User: The target is a PAAR domain-containing protein from Burkholderia.

Target sequence: MTRSLIVLGNTSTHGGAVQTATTGLMVNGIPVAGHGDILQCPMHGPVALQASGSGMQSNGKAPIRDGDTAACGATLIASRSRVTWAG

Starting nanobody, numbered sequentially along the chain: QVQLVESGGGSVQAGGSLRLSCAASGYTSSIAAWAWFRQAPGKGDERVAVIERSSGSTNYADSVKGRFTISQDNAKNTVYLQMNSLKPEDTALYYCASVTRIGPPTHSTNWGQGTQVTVSS

This is the structural model for those sequences.
Amino acid sequence: MTRSLIVLGNTSTHGGAVQTATTGLMVNGIPVAGHGDILQCPMHGPVALQASGSGMQSNGKAPIRDGDTAACGATLIASRSRVTWAG
Amino acid sequence: QVQLVESGGGSVQAGGSLRLSCAASGYTSSIAAWAWFRQAPGKGDERVAVIERSSGSTNYADSVKGRFTISQDNAKNTVYLQMNSLKPEDTALYYCASVTRIGPPTHSTNWGQGTQVTVSS
């Protein structure tokens, strides 16, 4: 099933917020994060996001989807938006 | 599948307290974390609090830190939000989320329908 895209400002199971979103894609006017973008984690500091999909890239970066992880093990939580990416 | 049902919302005067509950049913053994979000009129969703199931580690939005407490009862598959010293700006639809592992490496977020909290001056 498709999963919602992660955008700037989305949080994680560790808390914090996605600080960079450099794919060039937008959801409701909010930039979409990609592989290597940064979660500012309150427990672990700035950590890289890790895309799970092998599908299409934007600006050389695979988009991050709901349930993908950061390098510290945090799981990303998308907004309740309905915009999805099949991976 | 995990289904989430919130309860405990209502109307309260500023300075009051409420306790929200969110009960999970279905495939609850795979829940890895719980979160509370809120949506105020005319605003986007705000993460209020998150708790990791296994560690009990928590994190709060700055706007609620020191006033709200997230807690869990794993035997009842329930997460709580104790809200103290409520302010009119806390008025919002409050909804819970569960982050569940559905198969390595995949997780998914399940959402409740929400419970309204209204704080009057």

Reply: Every structure and binding outcome here comes from computation, and none from measurement.

User: Quick sanity check on T109K: predicted gain, loss, or wash?

Reply: A large loss. The binder's T109, in CDR3, hydrogen-bonds to the target's D66 through both backbone and side chain. Lysine might seem a natural partner for aspartate, but this candidate has no reliable pose. A long, flexible side chain probably cannot reproduce threonine's short-range bond.

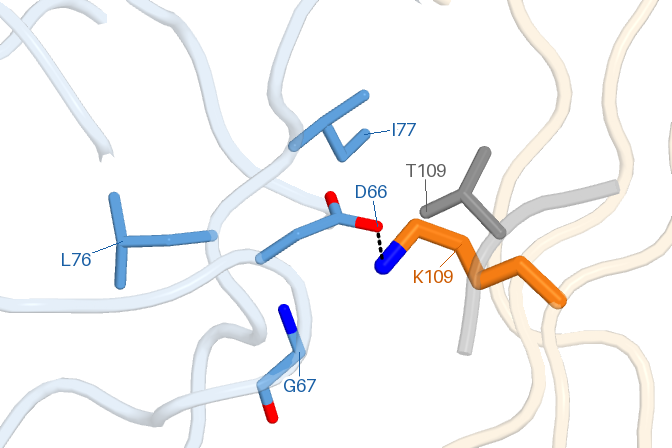
T109K near the target's D66, G67, L76 and I77, with the old side chain gray, the new one orange and target residues blue. The close-ups each come from a single predicted structure, whose polar contacts are dashed; only those that persist from model to model count as bonds in the text.

User: In the computational model, does T109M tighten or loosen the complex?

Reply: It loosens it greatly. Methionine has no hydroxyl to offer the target's D66, and the model cannot place the binder with confidence. Since an uncharged replacement fares badly too, losing threonine's compact, polar side chain is the likelier problem.

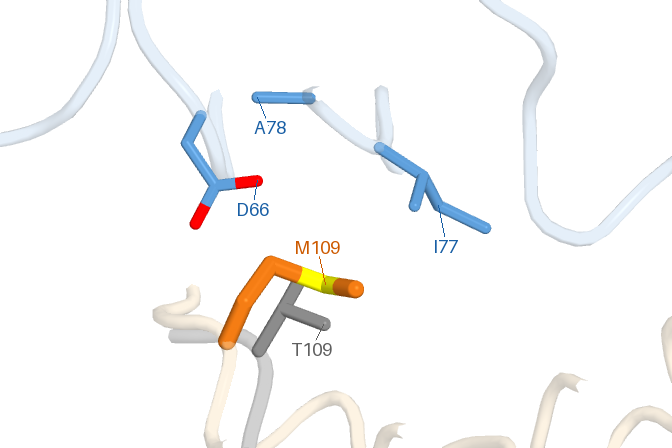
T109M with the target's D66, I77 and A78.

User: Tell me whether A33P leaves predicted binding better or worse than in the best design so far.

Reply: Far worse. The binder's A33, in CDR1, rests against T13 in a target loop. With proline, no dependable pose emerges. Its ring adds bulk and removes a backbone NH, so it could crowd T13 or distort the binder locally.

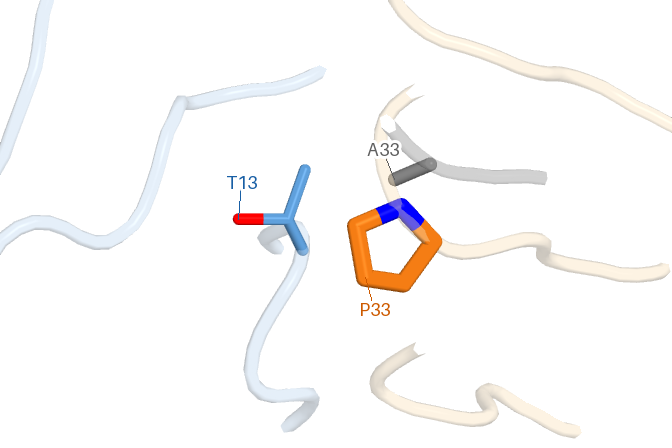
A33P beside the target's T13.

User: Say whether N59S is expected to hurt or help binding.

Reply: It hurts badly. The binder's N59, in CDR2, lies against the target's G15 and P42, and the serine candidate finds no convincing placement. Serine is still polar but shorter, so it may fail to reach the surface that the amide covers.

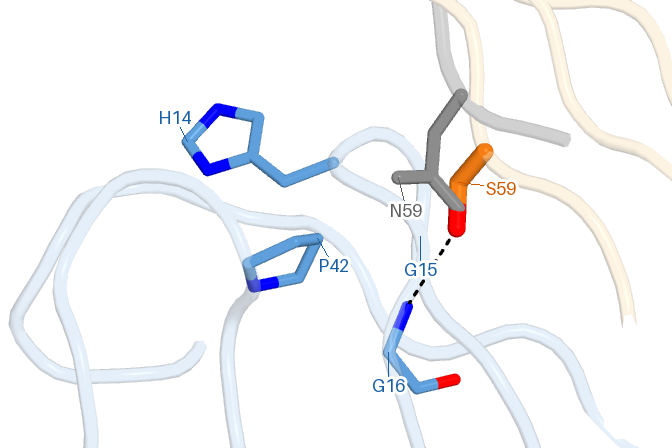
N59S with the target's H14, G15, G16 and P42.

User: If V99S went into the binder, would the modelled complex be more or less stable?

Reply: Much less stable. The binder's V99, in CDR3, nestles among the target's T13, T75 and I77, all of which offer methyl groups. With serine the pose is uncertain. A smaller, polar side chain plausibly leaves that greasy spot underfilled.

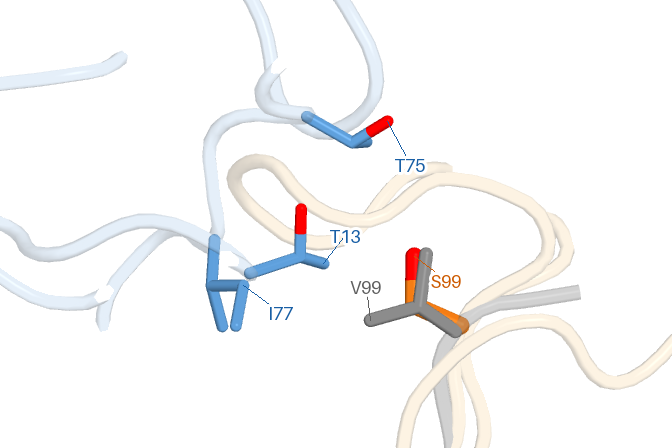
V99S laid onto the earlier design's pose, with the target's T13, T75 and I77.

User: Could you help me understand the predicted effect of T106G on recognition of the target?

Reply: Recognition suffers. The binder's T106, in CDR3, only grazes the target's R3, as does glycine, while elsewhere the binder's E52 stops packing against the target's H14. With so little changing locally, the cost may come from glycine making the loop more flexible.

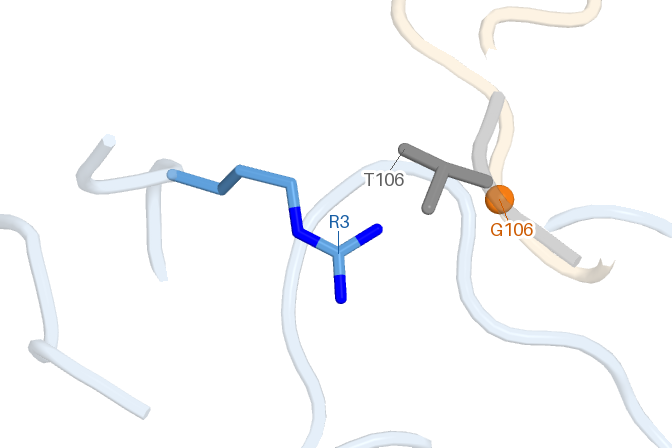
T106G near the target's R3.

User: Is E52A a predicted gain, loss, or wash?

Reply: A loss. The binder's E52, in CDR2, hydrogen-bonds to the target's H14 and leans against it. Alanine gives up both the carboxylate and most of the side chain's bulk, and no trustworthy pose results. This candidate alone cannot tell us which matters more.

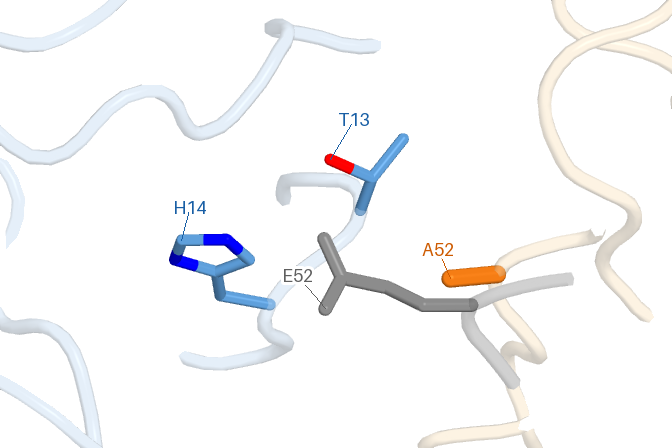
E52A with the target's T13 and H14.

User: Does V99Y tighten or loosen the modelled complex?

Reply: It loosens it sharply. Valine's fit among the target's T13, T75 and I77 gives way to an unresolved pose. Tyrosine is probably too large for the space. Taken with serine, this suggests a need for something compact and nonpolar.

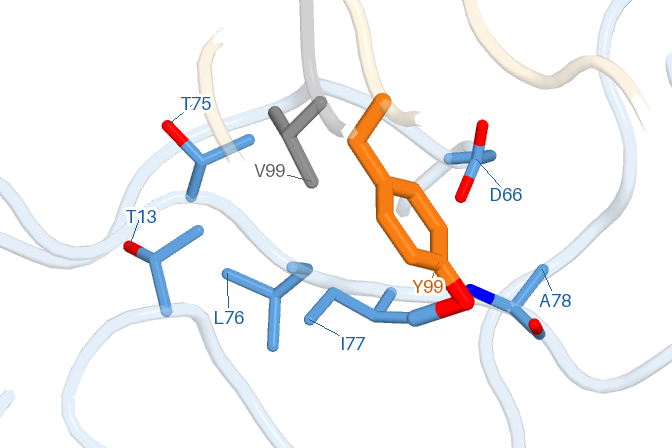
V99Y with the target's T13, D66, T75, L76, I77 and A78.

User: Does E52L leave predicted binding better or worse?

Reply: Better, and it becomes the best design so far. Leucine gives up the hydrogen bond and packing with the target's H14 and only brushes T13. Meanwhile the binder's R47 settles against the target's G15, and the binder's N59 trades its G15 contact for a hydrogen bond to the backbone of the target's T13.

So the glutamate's bond is dispensable. Since alanine loses ground, I infer that this position needs some bulk and does better without the charge, though the gain may come partly through its neighbours.

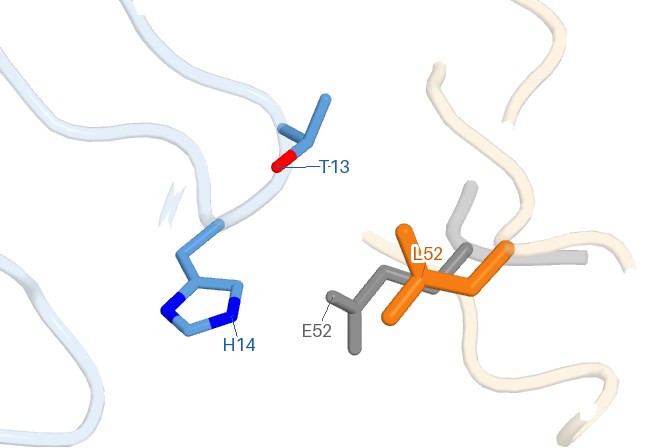
E52L with the target's T13 and H14.

User: With E52L carried forward, is I102Y expected to hurt or help?

Reply: It hurts. The binder's I102, in CDR3, lightly touches M1 and R3 at the target's N-terminus, whereas tyrosine keeps no consistent contact. Those touches seem too faint to explain the loss, so isoleucine may also help shape the loop.

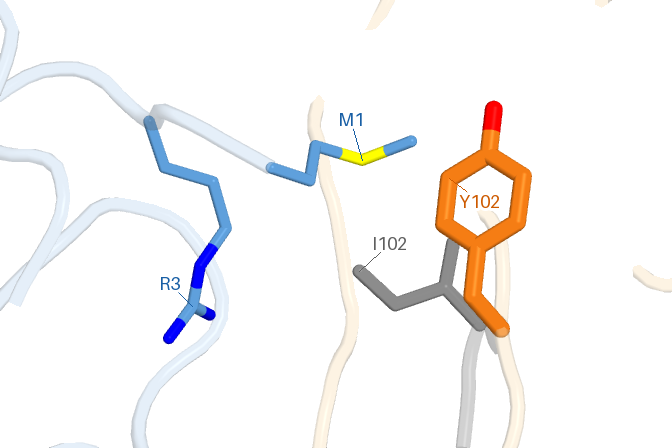
I102Y near the target's M1 and R3.

User: Would I102F make the modelled complex more or less stable?

Reply: Much less stable. Where isoleucine only skims the target's M1 and R3, phenylalanine does pack against M1, so the contacts don't explain this result. Both aromatic replacements lose, suggesting that the branched aliphatic shape suits this part of CDR3 better.

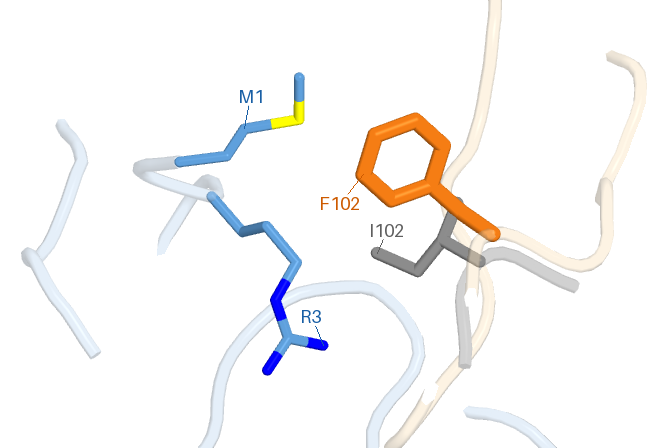
I102F near the target's M1 and R3.

User: How is A33E predicted to affect recognition?

Reply: Recognition suffers severely. In the best design so far, the binder's A33 just reaches the target's T13, and with glutamate the model settles on no clear pose. Burying a charge there would be costly, but the proline result points to a shared explanation: little room for more than a methyl group.

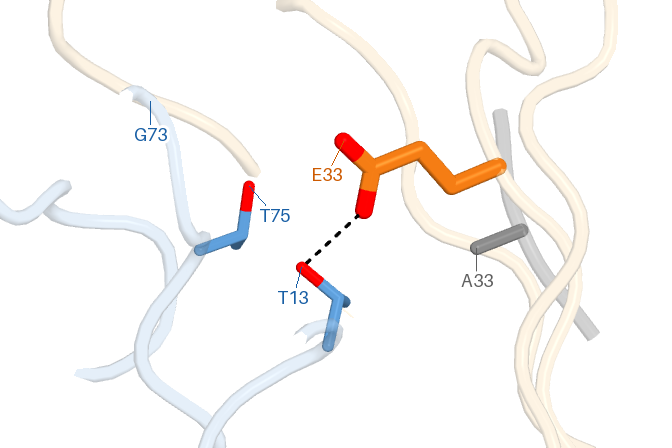
A33E with the target's T13, G73 and T75.

User: Quick check on S108N: gain, loss, or wash in the predictions?

Reply: A large loss. The binder's S108, in CDR3, makes glancing contact with the target's D66 and G67, and asparagine leaves the binder without a reliable placement. Such light contacts offer no clear reason, though an amide held close to the backbone could disturb the loop.

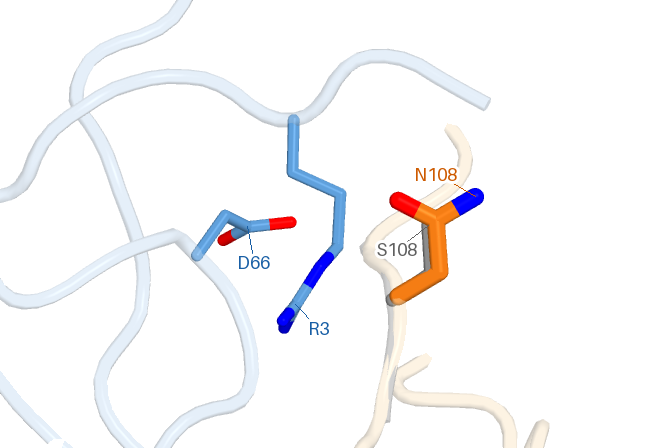
S108N with the target's R3 and D66.

User: In the model, does S108R tighten or loosen the complex?

Reply: It tightens it, giving a new best design so far. Arginine keeps serine's light touches on the target's D66 and G67 and extends to graze M1 and W85. Its reach, and a positive charge near D66, may offer what asparagine cannot. No salt bridge appears, so that explanation is tentative.

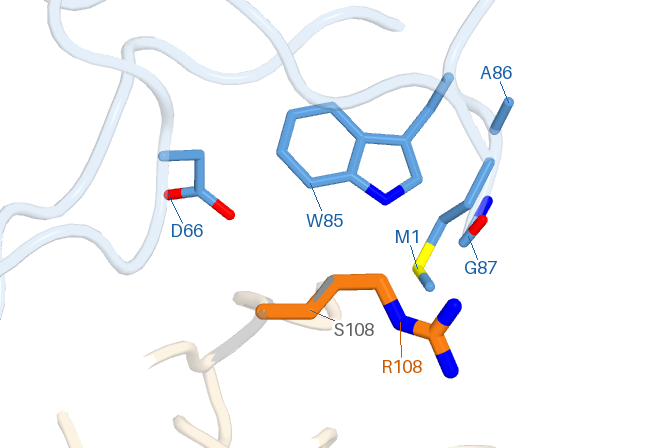
S108R with the target's M1, D66, W85, A86 and G87.

User: On top of E52L+S108R, does T109D leave predicted binding better or worse?

Reply: Far worse. Here the binder's T109 still hydrogen-bonds to the target's D66 and also presses against I77. Aspartate yields no credible pose. It lacks threonine's donor hydroxyl and methyl group, and would probably add repulsion by facing another carboxylate.

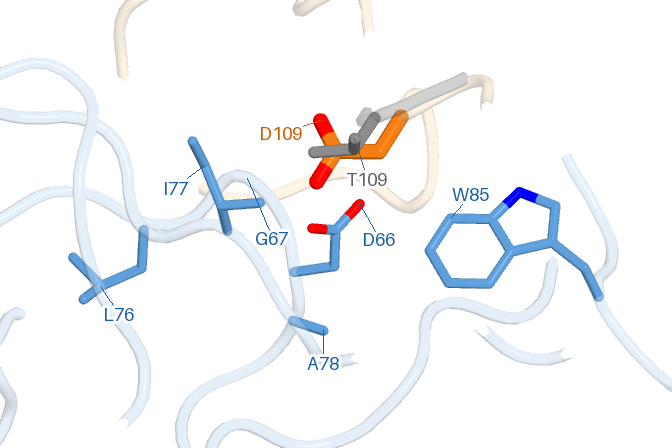
T109D laid onto the earlier design's pose, with the target's D66, G67, L76, I77, A78 and W85.

User: Should we expect V50A to hurt or help binding?

Reply: It is predicted to hurt a great deal. The binder's V50, in CDR2, sits against the target's T13, which alanine hardly reaches. The binder's A33 now packs against T13, but apparently does not compensate. Removing valine's methyl groups probably leaves a gap beside that threonine.

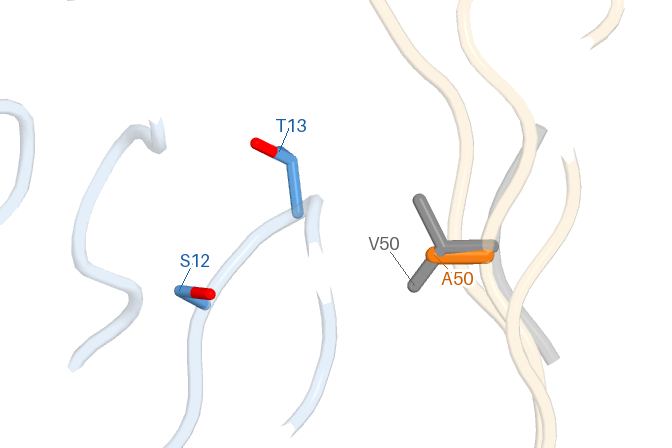
V50A with the target's S12 and T13.

User: With T106P, would the modelled complex be more or less stable?

Reply: More stable, so this is now the best design so far. By this stage the binder's T106 packs against the target's R3. Proline keeps that contact and adds G67, and the pose shifts.

The binder's A33, L52 and N59 gain packing with the target's T13, H14 and G15, respectively. In exchange, the binder's R47 loses a hydrogen bond to T11 and its contact with G15, and N59 loses its bond to the T13 backbone. With glycine losing and proline gaining, a stiffer CDR3 is a reasonable inference.

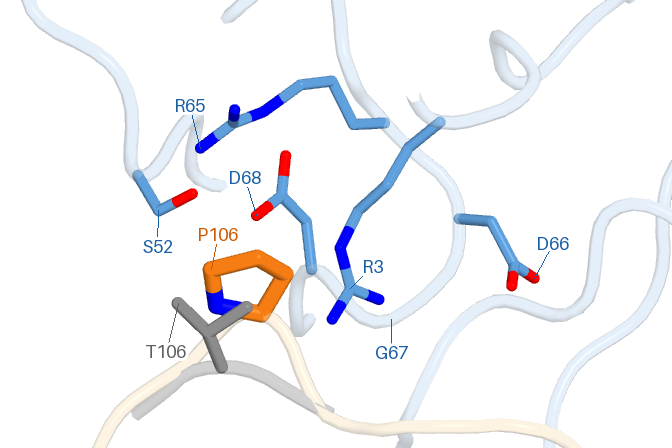
T106P with the target's R3, S52, R65, D66, G67 and D68.

User: Keeping T106P as well, what is the predicted effect of T109A on recognition?

Reply: Recognition suffers greatly. In the shifted pose, the binder's T109 only skims the target's D66 and I77, yet alanine leaves no well-defined pose. Those contacts don't account for so large a loss. Every replacement tried here loses heavily, so threonine's branched shape and hydroxyl may support CDR3 itself as well as meeting the target.

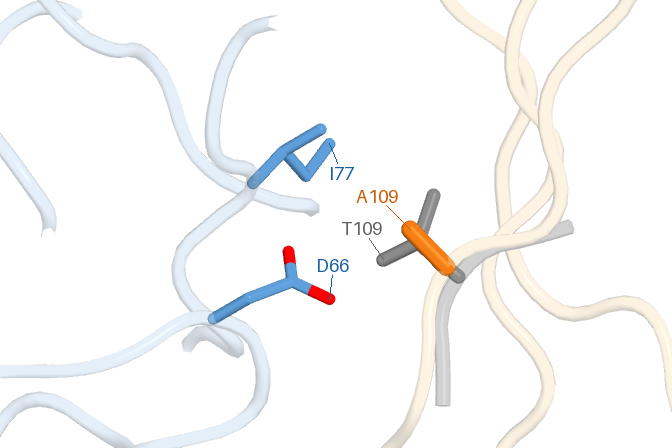
T109A with the target's D66 and I77.

User: Which design is best overall?

Reply: The one carrying E52L+T106P+S108R. It is predicted to bind far better than the starting nanobody, and its interface is modelled with confidence.

Final sequence: QVQLVESGGGSVQAGGSLRLSCAASGYTSSIAAWAWFRQAPGKGDERVAVILRSSGSTNYADSVKGRFTISQDNAKNTVYLQMNSLKPEDTALYYCASVTRIGPPPHRTNWGQGTQVTVSS

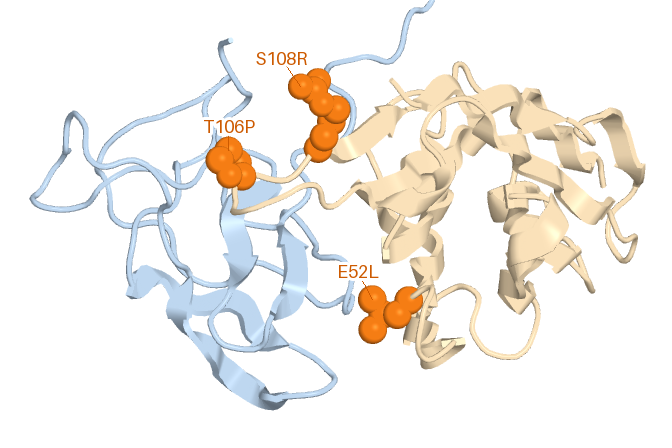
The whole final complex, with the target pale blue, the binder pale orange and side chains that differ from the start as orange spheres.

User: What does this target want from a binder?

Reply: The predictions favor a snug, mostly nonpolar fit around the target's T13. On the binder, that means a small A33, branched V50 and V99, and L52, which also meets the target's H14 and M43. V99 extends the fit to the target's T75 and I77, while N59 has the length to cover G15 and P42.

In CDR3, they favor a rigid P106 against the target's R3 and G67, an aliphatic I102, and threonine at 109. Arginine is preferred at 108, although it ends up near the like charge of the target's R3. The binder's R101 hydrogen-bonds to the target's T75 and the G73 backbone, and H107 bonds through its backbone to R3 and G67, but neither position is varied here.

The modelled interface also uses the framework, likewise untested. The binder's F37 and W111 cover the target's I77 and S79, R47 meets T11, Y95 meets R80, and D45 hydrogen-bonds to S79 and the R80 backbone.

The predictions argue against shrinking binder positions 50, 52, 59 or 99, enlarging 33, placing aromatics at 99 or 102, using glycine at 106 or asparagine at 108, and replacing T109. Above all, they favor side chains that fit the space and appear to support the loop's shape, even where a hydrogen bond is given up.